Student: The target is the anti-sigma factor antagonist from Mycobacteriaceae: MQQFTEREVDGVIVVAAMGAVDMLTAPQLQDVITAAAQRKPSGLIVDMTEVDFLGSAGMQVLMASRNKLDPQTRFAVVADGPATSRPLKITGIADYIEMFSALDVALTNFSS

The starting nanobody, numbered sequentially, is: QVQLVESGGGVVQPGRSLRLSCAASGFTISDYDTGWYRQAPGKQRELVAYITVILGIIRYADSVKGRFTISRDNSKNTMYLQMNSLKPEDTAVYYCARASLEDPYQDYWGQGTQVTVSS

Predicted structure:
């Protein structure tokens, strides 16, 4: 089973992550996001629902992606738990990246 | 300059214990995410134990939970891995590592210390 997978929903690419996003795996997440961004989607969502550990390397990937994406691509993260949303809030990263508690909420919001 | 030096590896019988040390220089160990990784022959490098600077969250690989304990001693600028109830499957080169704050492709790794568990 791949740790990072992608699928498309109505012009929005969802990158689903699972397990630990640490210094060993964060480059792979960055590679998947970069490849997805090259398709110029209307939106890109990193779904971290199944992530049980998010280290500083993973948080840096999220910020770098937010900063590098085409302005026409809407970017958001799905995170709701002590391993993901809490470190993002404490670091202040959640002030710069659209955050949703669930994927279906994010997809509904993107389909305005 | 950032350096990480592992020590404490060796050859031991199954069921025994080892304590690995990771001496850090060029940075303050408590300011960064750090962890232990291992690579067995013919396998990819894998996470063993990791500790975050944010919230002090610790994660262990499922295969070592309850047997291994990660810790830091900030006065010695050193990270440890206490390995109890060692199994042959724990045989690997063990590396300590520090995350980069700026580049997900640029982490800092030690040279590794060999742990061999055999009867």
């Amino acid at each position: 089973m791949q740790q990072f997978t992608e699928r498309e929903v109505d012009g929005v690419i969802v990158v689903a992550a699972m397990g630990a996003v640490d210094m060993l795996t964060a480059p792979q997440l960055q590679d998947v996001i970069t490849a997805a961004a090259q398709r110029k989607p209307s939106g890109l969502i990193v779904d971290m629902t199944e992530v049980d550990f998010l280290g500083s390397a993973g948080m840096q990937v999220l910020m770098a992606s937010r900063n590098k994406l085409d302005p026409q691509t809407r970017f958001a993260v799905v995170a709701d738990g002590p391993a993901t949303s809490r470190p993002l809030k404490i670091t202040g990263i959640a002030d710069y990246i659209e955050m949703f508690s669930a994927l279906d909420v994010a997809l509904t919001n993107f389909s305005s | 300059q950032v350096q990480l030096v592992e020590s404490g590896g060796g050859v031991v019988q199954p069921g025994r214990s080892l304590r690995l040390s990771c001496a850090a220089s060029g940075f303050t160990i408590s300011d960064y995410d750090t962890g232990w990784y291992r690579q067995a022959p013919g396998k990819q490098r894998e996470l063993v134990a990791y500790i975050t600077v944010i919230l002090g969250i610790i994660r262990y690989a499922d295969s070592v939970k309850g047997r291994f304990t990660i810790s830091r001693d900030n006065s010695k600028n050193t990270m440890y891995l206490q390995m109890n109830s060692l199994k042959p499957e724990d045989t690997a080169v063990y590396y300590c590592a520090r995350a980069s704050l700026e580049d997900p492709y640029q982490d800092y790794w030690g040279q590794g210390t060999q742990v061999t568990v055999s009867s």

Tutor: The structures and binding outcomes are all predictions, with no experimental measurements behind them.

Student: The first round is Ala97Trp/Tyr105Val, in the binder's CDR3. Ala97 touches target Met23, while Tyr105 lies against target Pro27, Gln30 and Asp31, hydrogen-bonding to the last. Does the variant gain or lose affinity?

Tutor: It loses a great deal of predicted affinity, and no reliable complex emerges. Tryptophan may crowd Met23, and valine's side chain cannot hydrogen-bond.

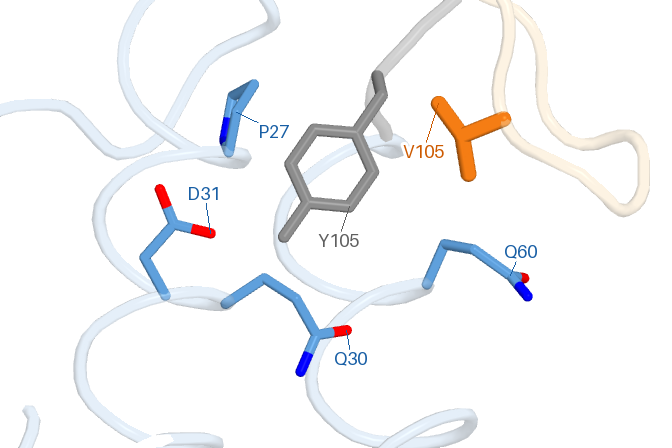
Tyr105Val on the earlier pose, with the old side chain gray, the new one orange, and target Pro27, Gln30 and Asp31 blue. Here and below, any dashes link polar atoms that lie close in one sampled model; the text counts only contacts that most of the models share.

Student: Arg59, in CDR2, touches target Ala20 and Phe53 and forms a salt bridge with target Asp52. Is complex formation favoured or disfavoured by Arg59Ser/Ala97Arg?

Tutor: Strongly disfavoured in the prediction, with no dependable pose. Serine cannot keep the salt bridge, and arginine may bury a charge against the target's hydrophobic Met23.

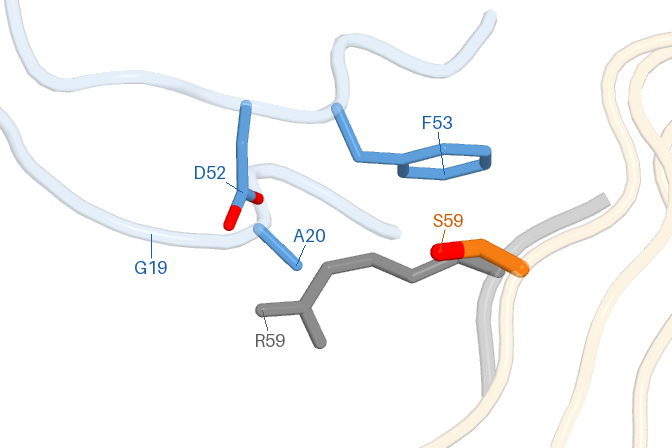
Arg59Ser on the earlier pose, near target Ala20, Asp52 and Phe53.

Student: CDR3's Ala99 and Asp107 both touch target Met23. Is Ala99Arg/Asp107Arg better, worse or the same for binding?

Tutor: Predicted far worse, and the binder's placement is uncertain. Two long, charged side chains probably fit poorly around that methionine.

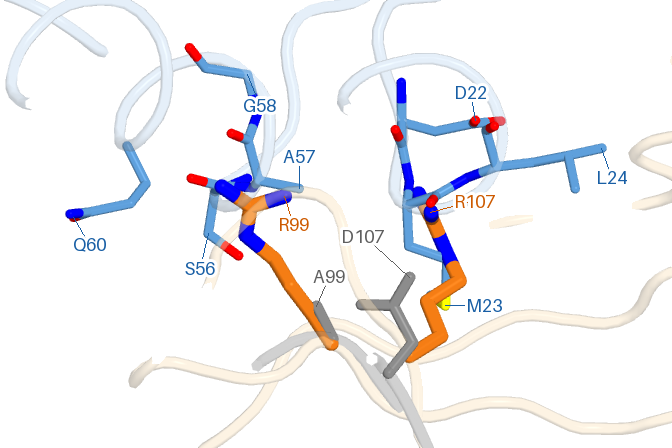
Ala99Arg/Asp107Arg on the earlier pose, near target Met23, Leu24 and Ser56.

Student: Ala99Trp/Tyr105His changes the residues meeting target Met23 and the helix bearing Asp31. Is it predicted to be the better binder?

Tutor: No, predicted much worse, without a trustworthy pose. Tryptophan may be too bulky here, though this round cannot separate the mutations.

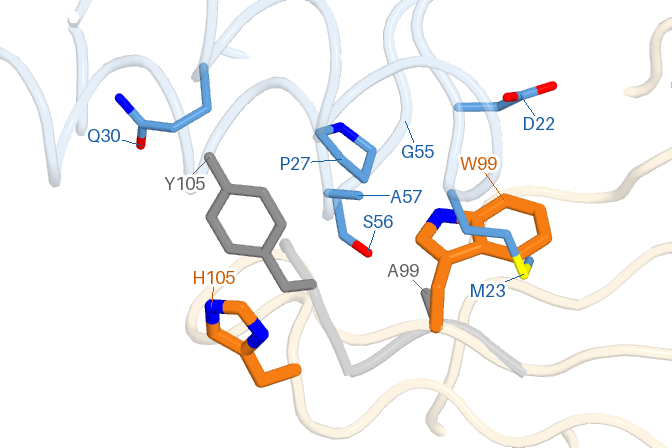
Ala99Trp/Tyr105His on the earlier pose, near target Met23, Pro27 and Gln30.

Student: CDR2's Thr52 touches target Phe53, while CDR3's Ser100 has no stable contact. Does Thr52Glu/Ser100Asn gain or lose affinity?

Tutor: It gains predicted affinity and becomes the working design. Glu52 still meets Phe53, and Asn100 finds no steady partner. Binder Ile54 picks up target Met59, binder Leu101 reaches target Ser56, and framework Tyr37 shifts its hydrogen bond from target Asp22 to the Met23 backbone. The benefit may come from the interface resettling.

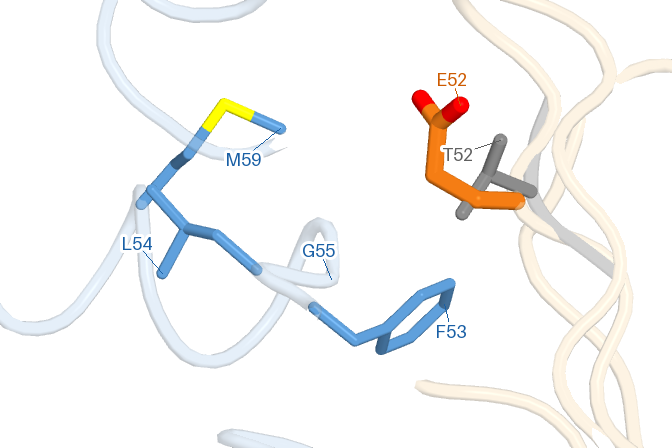
Thr52Glu near target Phe53 and Met59.

Student: Val53, in CDR2, has no lasting contact, and Ala99 still touches target Met23. Does Val53Ile/Ala99Arg favour or disfavour the complex?

Tutor: It is predicted to disfavour it heavily, leaving no credible pose. Arginine at 99 features in a second setback, making it the likelier culprit.

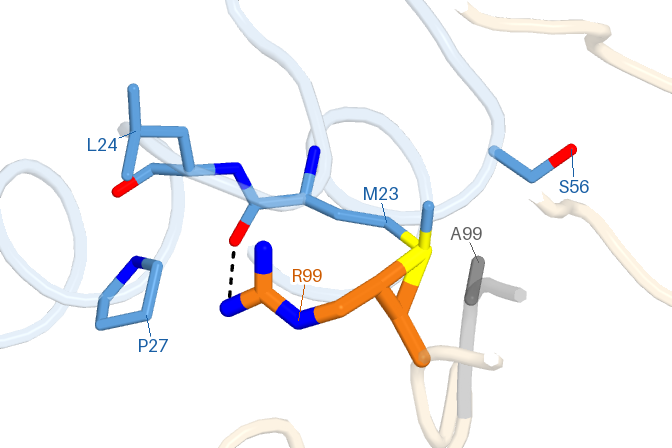
Ala99Arg near target Met23, Leu24 and Ser56.

Student: In CDR2, Leu55 rests on target Arg86, Pro87 and Ile90, while Ile58 has no steady partner. Is Leu55Gly/Ile58Lys better, worse or the same?

Tutor: Far worse by prediction, with no reliable structure to inspect. Glycine removes a hydrophobic side chain and may loosen the loop, though lysine could contribute.

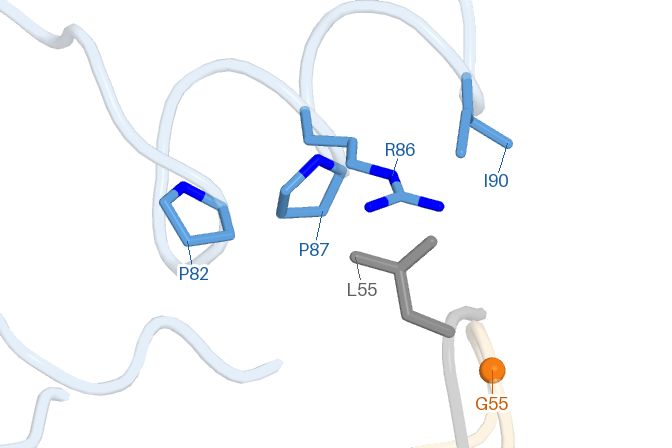
Leu55Gly on the earlier pose, near target Arg86, Pro87 and Ile90.

Student: Arg59Leu/Ala99Tyr replaces the arginine meeting target Asp52 and Phe53, and the alanine beside target Met23. Is it predicted to bind better?

Tutor: No, predicted far worse, and the pose is unresolved. Losing the salt bridge and crowding position 99 are both plausible causes.

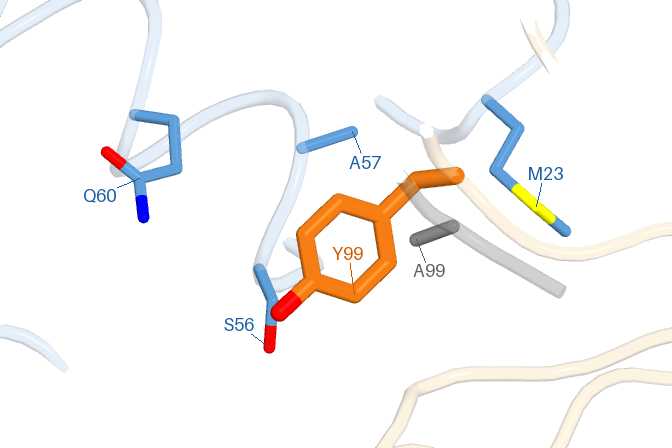
Ala99Tyr near target Met23, Ser56 and Ala57.

Student: In CDR3, Gln106 makes no stable contact and Asp107 touches target Met23. Does Gln106Tyr/Asp107Gly gain or lose affinity?

Tutor: It gains computed affinity, and both mutations join the working design. Tyr106 has no steady partner, and Gly107 only grazes Met23. Framework Trp109 now meets that methionine as binder Ala99 eases away. Binder Tyr37 bonds to target Asp22 again, and Ile54 leaves target Met59. Removing a charge may let Met23 settle against the framework.

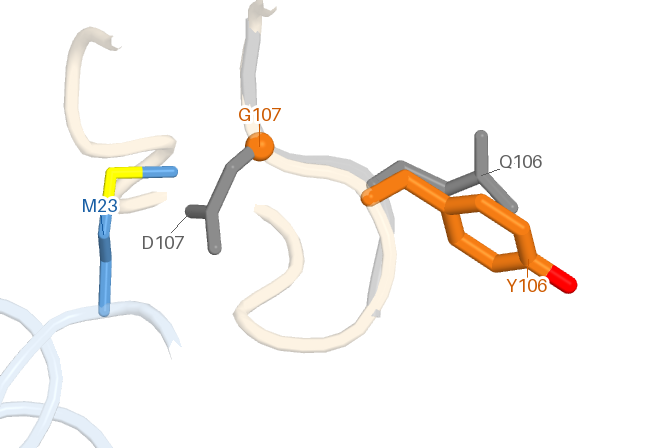
Gln106Tyr/Asp107Gly with target Met23.

Student: CDR1's Asp33 hydrogen-bonds to the side chain and backbone of target Ser56, and CDR3's Pro104 touches target Val61. Is binding favoured or disfavoured by Asp33His/Pro104Thr?

Tutor: Sharply disfavoured in the model, with no convincing pose. Histidine may not reproduce those bonds, and threonine gives up proline's rigidity.

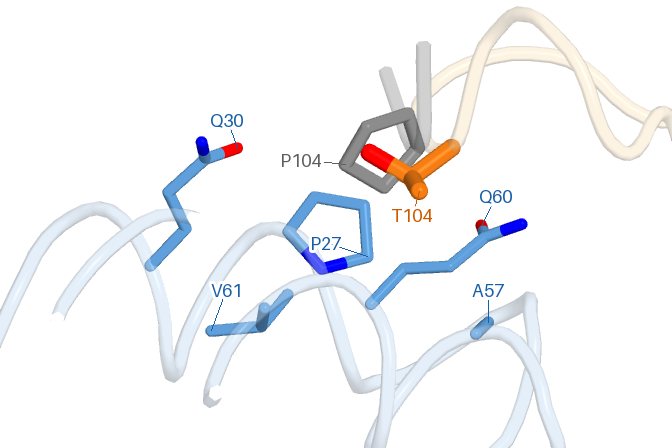
Pro104Thr near target Pro27, Gln30 and Val61.

Student: Ala99 now just brushes target Met23 and Ser56, and nearby Leu101 rests on that serine. Is Ala99Ile/Leu101Trp better, worse or the same?

Tutor: Predicted much worse, despite new contacts. Ile99 meets target Ser56 and Ala57, Trp101 keeps Ser56 and bonds through its backbone to target Gln60, and binder Glu52 bonds to Ser56. But binder Asp33 loses its packing against Ser56, and Ile54 leaves target Pro87 and Ile90. The added bulk may displace more useful contacts.

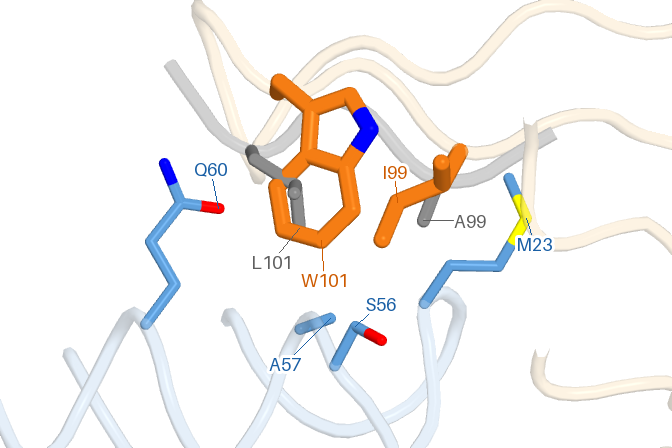
Ala99Ile/Leu101Trp near target Ser56, Ala57 and Gln60.

Student: In CDR2, Glu52 touches target Phe53, and Ile54 touches target Pro87, Ile90 and Thr91. Is Glu52Asn/Ile54Leu predicted to be the better binder?

Tutor: No, predicted far worse. Asn52 keeps Phe53, but Leu54 retains only Thr91. Binder Leu55 loses target Arg86, and Tyr105 loses a hydrogen bond to target Gln30. Isoleucine's branching may suit this helix better, though the lost charge could also matter.

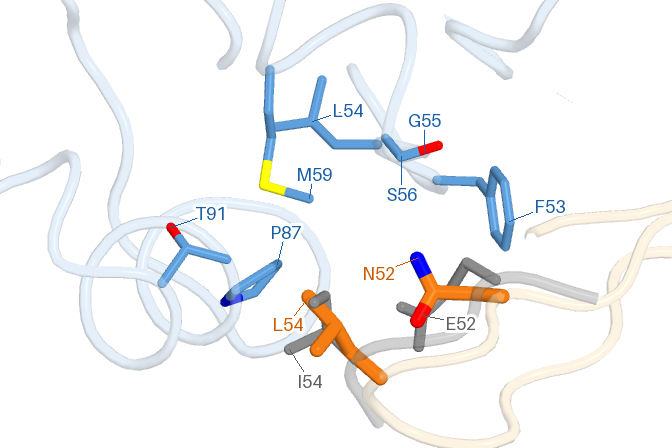
Glu52Asn/Ile54Leu near target Phe53, Pro87 and Thr91.

Student: CDR2's Tyr50 lies against target Asp22, Met23 and Phe53. Tyr105 touches target Pro27 and bonds to Gln30 and Asp31. Does Tyr50Asp/Tyr105His gain or lose affinity?

Tutor: It gains predicted affinity and becomes the working design. His105 keeps Pro27 and both hydrogen-bond partners. Asp50 sits near target Asp22, normally a repulsive pairing, but binder Arg59 now forms a salt bridge with Asp22, which may compensate. Binder Leu101 gains target Gln60, while Tyr37 loses target Asp22 and Leu55 loses target Ile90. Neither mutation can be credited alone.

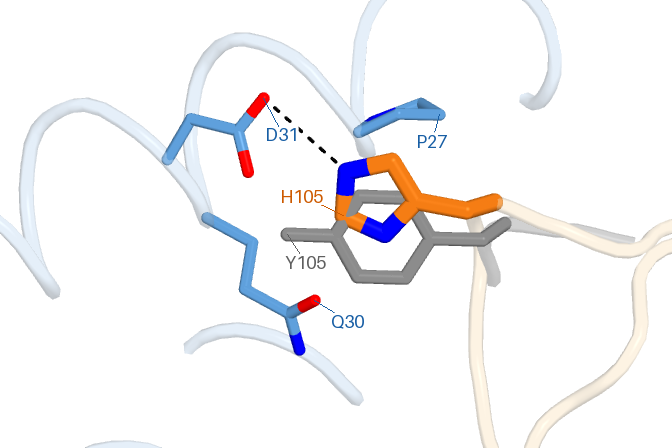
Tyr105His near target Pro27, Gln30 and Asp31.

Student: Asp50Lys/Arg59Lys changes both residues beside target Asp22, including the arginine that also touches target Phe53. Is complex formation favoured or disfavoured?

Tutor: Strongly disfavoured, the prediction says, with no reliable pose. Although lysine complements Asp22, neighbouring lysines may repel each other, and they lack arginine's flat, multiply bonding head.

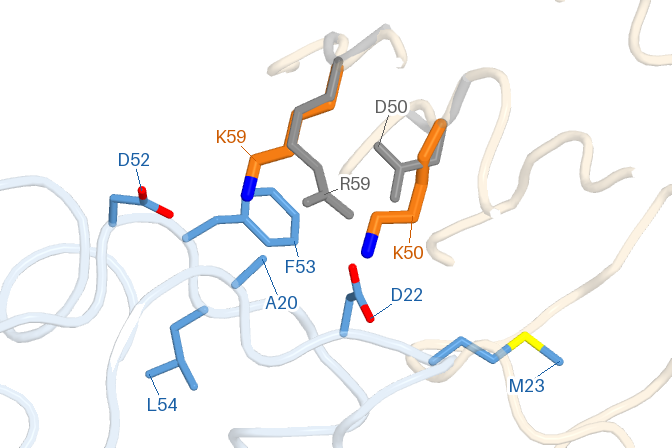
Asp50Lys/Arg59Lys on the earlier pose, near target Asp22, Asp52 and Phe53.

Student: CDR2's Ile57 touches target Phe53, and Gly107 skims target Met23. Is Ile57Ala/Gly107Pro better, worse or the same?

Tutor: Predicted about the same, so the working design stays. Pro107 rests on Met23, while Ala57 loses Phe53, and binder Leu55 and Pro104 lose target Arg86 and Val61, respectively. The gain and losses may cancel.

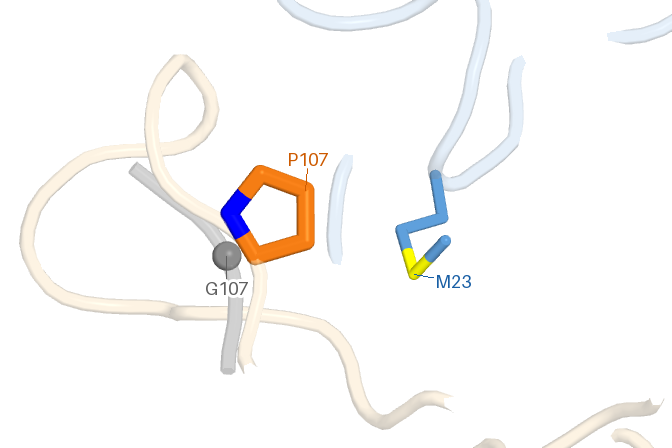
Gly107Pro with target Met23.

Student: Ile58 lacks a steady contact, while His105 engages target Pro27, Gln30 and Asp31. Is Ile58Lys/His105Tyr predicted to bind better?

Tutor: No, predicted worse. Tyr105 keeps Pro27 and Asp31 but lacks the Gln30 bond. Lys58 finds no stable partner, and its neighbour Ile57 leaves target Phe53. Either mutation could be responsible.

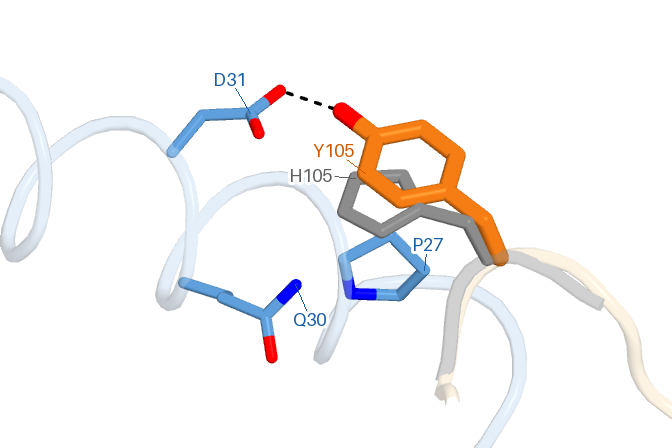
His105Tyr near target Pro27, Gln30 and Asp31.

Student: Leu55 touches target Arg86 and Pro87, and Leu101 touches target Ser56 and Gln60. Does Leu55Gly/Leu101Gly gain or lose affinity?

Tutor: It loses predicted affinity by a wide margin. Gly55 has no lasting contact, Gly101 merely grazes Gln60, and binder Ile54 loses Pro87. Binder Asp50 no longer sits close to target Asp22, but the lost packing and added flexibility probably outweigh that relief.

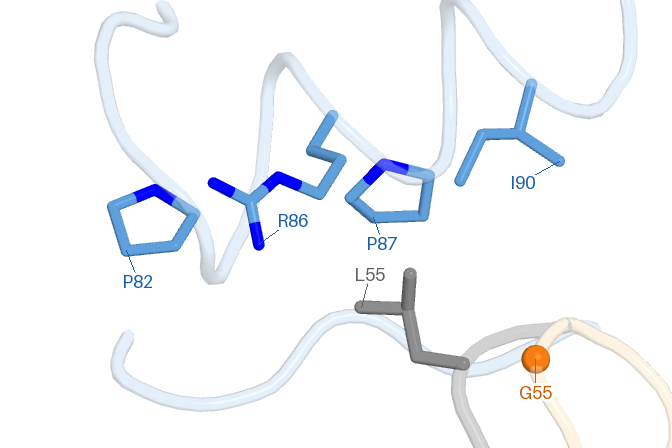
Leu55Gly near target Arg86, Pro87 and Ile90.

Student: Which design is best overall?

Tutor: The one carrying Tyr50Asp/Thr52Glu/Ser100Asn/Tyr105His/Gln106Tyr/Asp107Gly, with a confidently modelled interface and far better predicted binding than the start: QVQLVESGGGVVQPGRSLRLSCAASGFTISDYDTGWYRQAPGKQRELVADIEVILGIIRYADSVKGRFTISRDNSKNTMYLQMNSLKPEDTAVYYCARANLEDPHYGYWGQGTQVTVSS

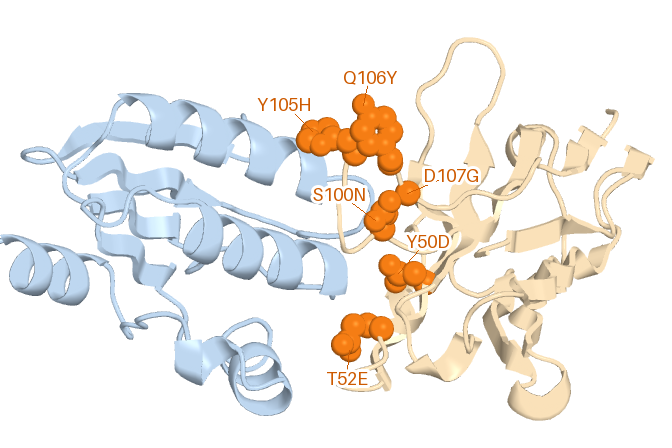
The final complex, with the target pale blue, the binder pale orange and side chains that differ from the start as orange spheres.

Student: So what does this target want from a binder?

Tutor: The predictions favour hydrophobic cover for target Met23 and Leu24, supplied by binder Tyr37, Trp109 and a small Ala97, with an uncharged residue at 107. They favour aliphatic Ile54 and Leu55 against the target helix around Pro87, Leu101 against target Ser56 and Gln60, and Pro104 against target Pro27 and Val61.

The preferred polar pairings are binder Asp33 with target Ser56, His105 with target Gln30 and Asp31, and Arg59, alongside Asp50, with target Asp22. Binder Glu52, Ile57 and Arg59 surround target Phe53.

Because the mutations come in pairs, individual preferences remain inferences. Still, the predictions argue against enlarging binder Ala97 or Ala99, replacing Arg59, or cutting the contacting leucines down to glycine.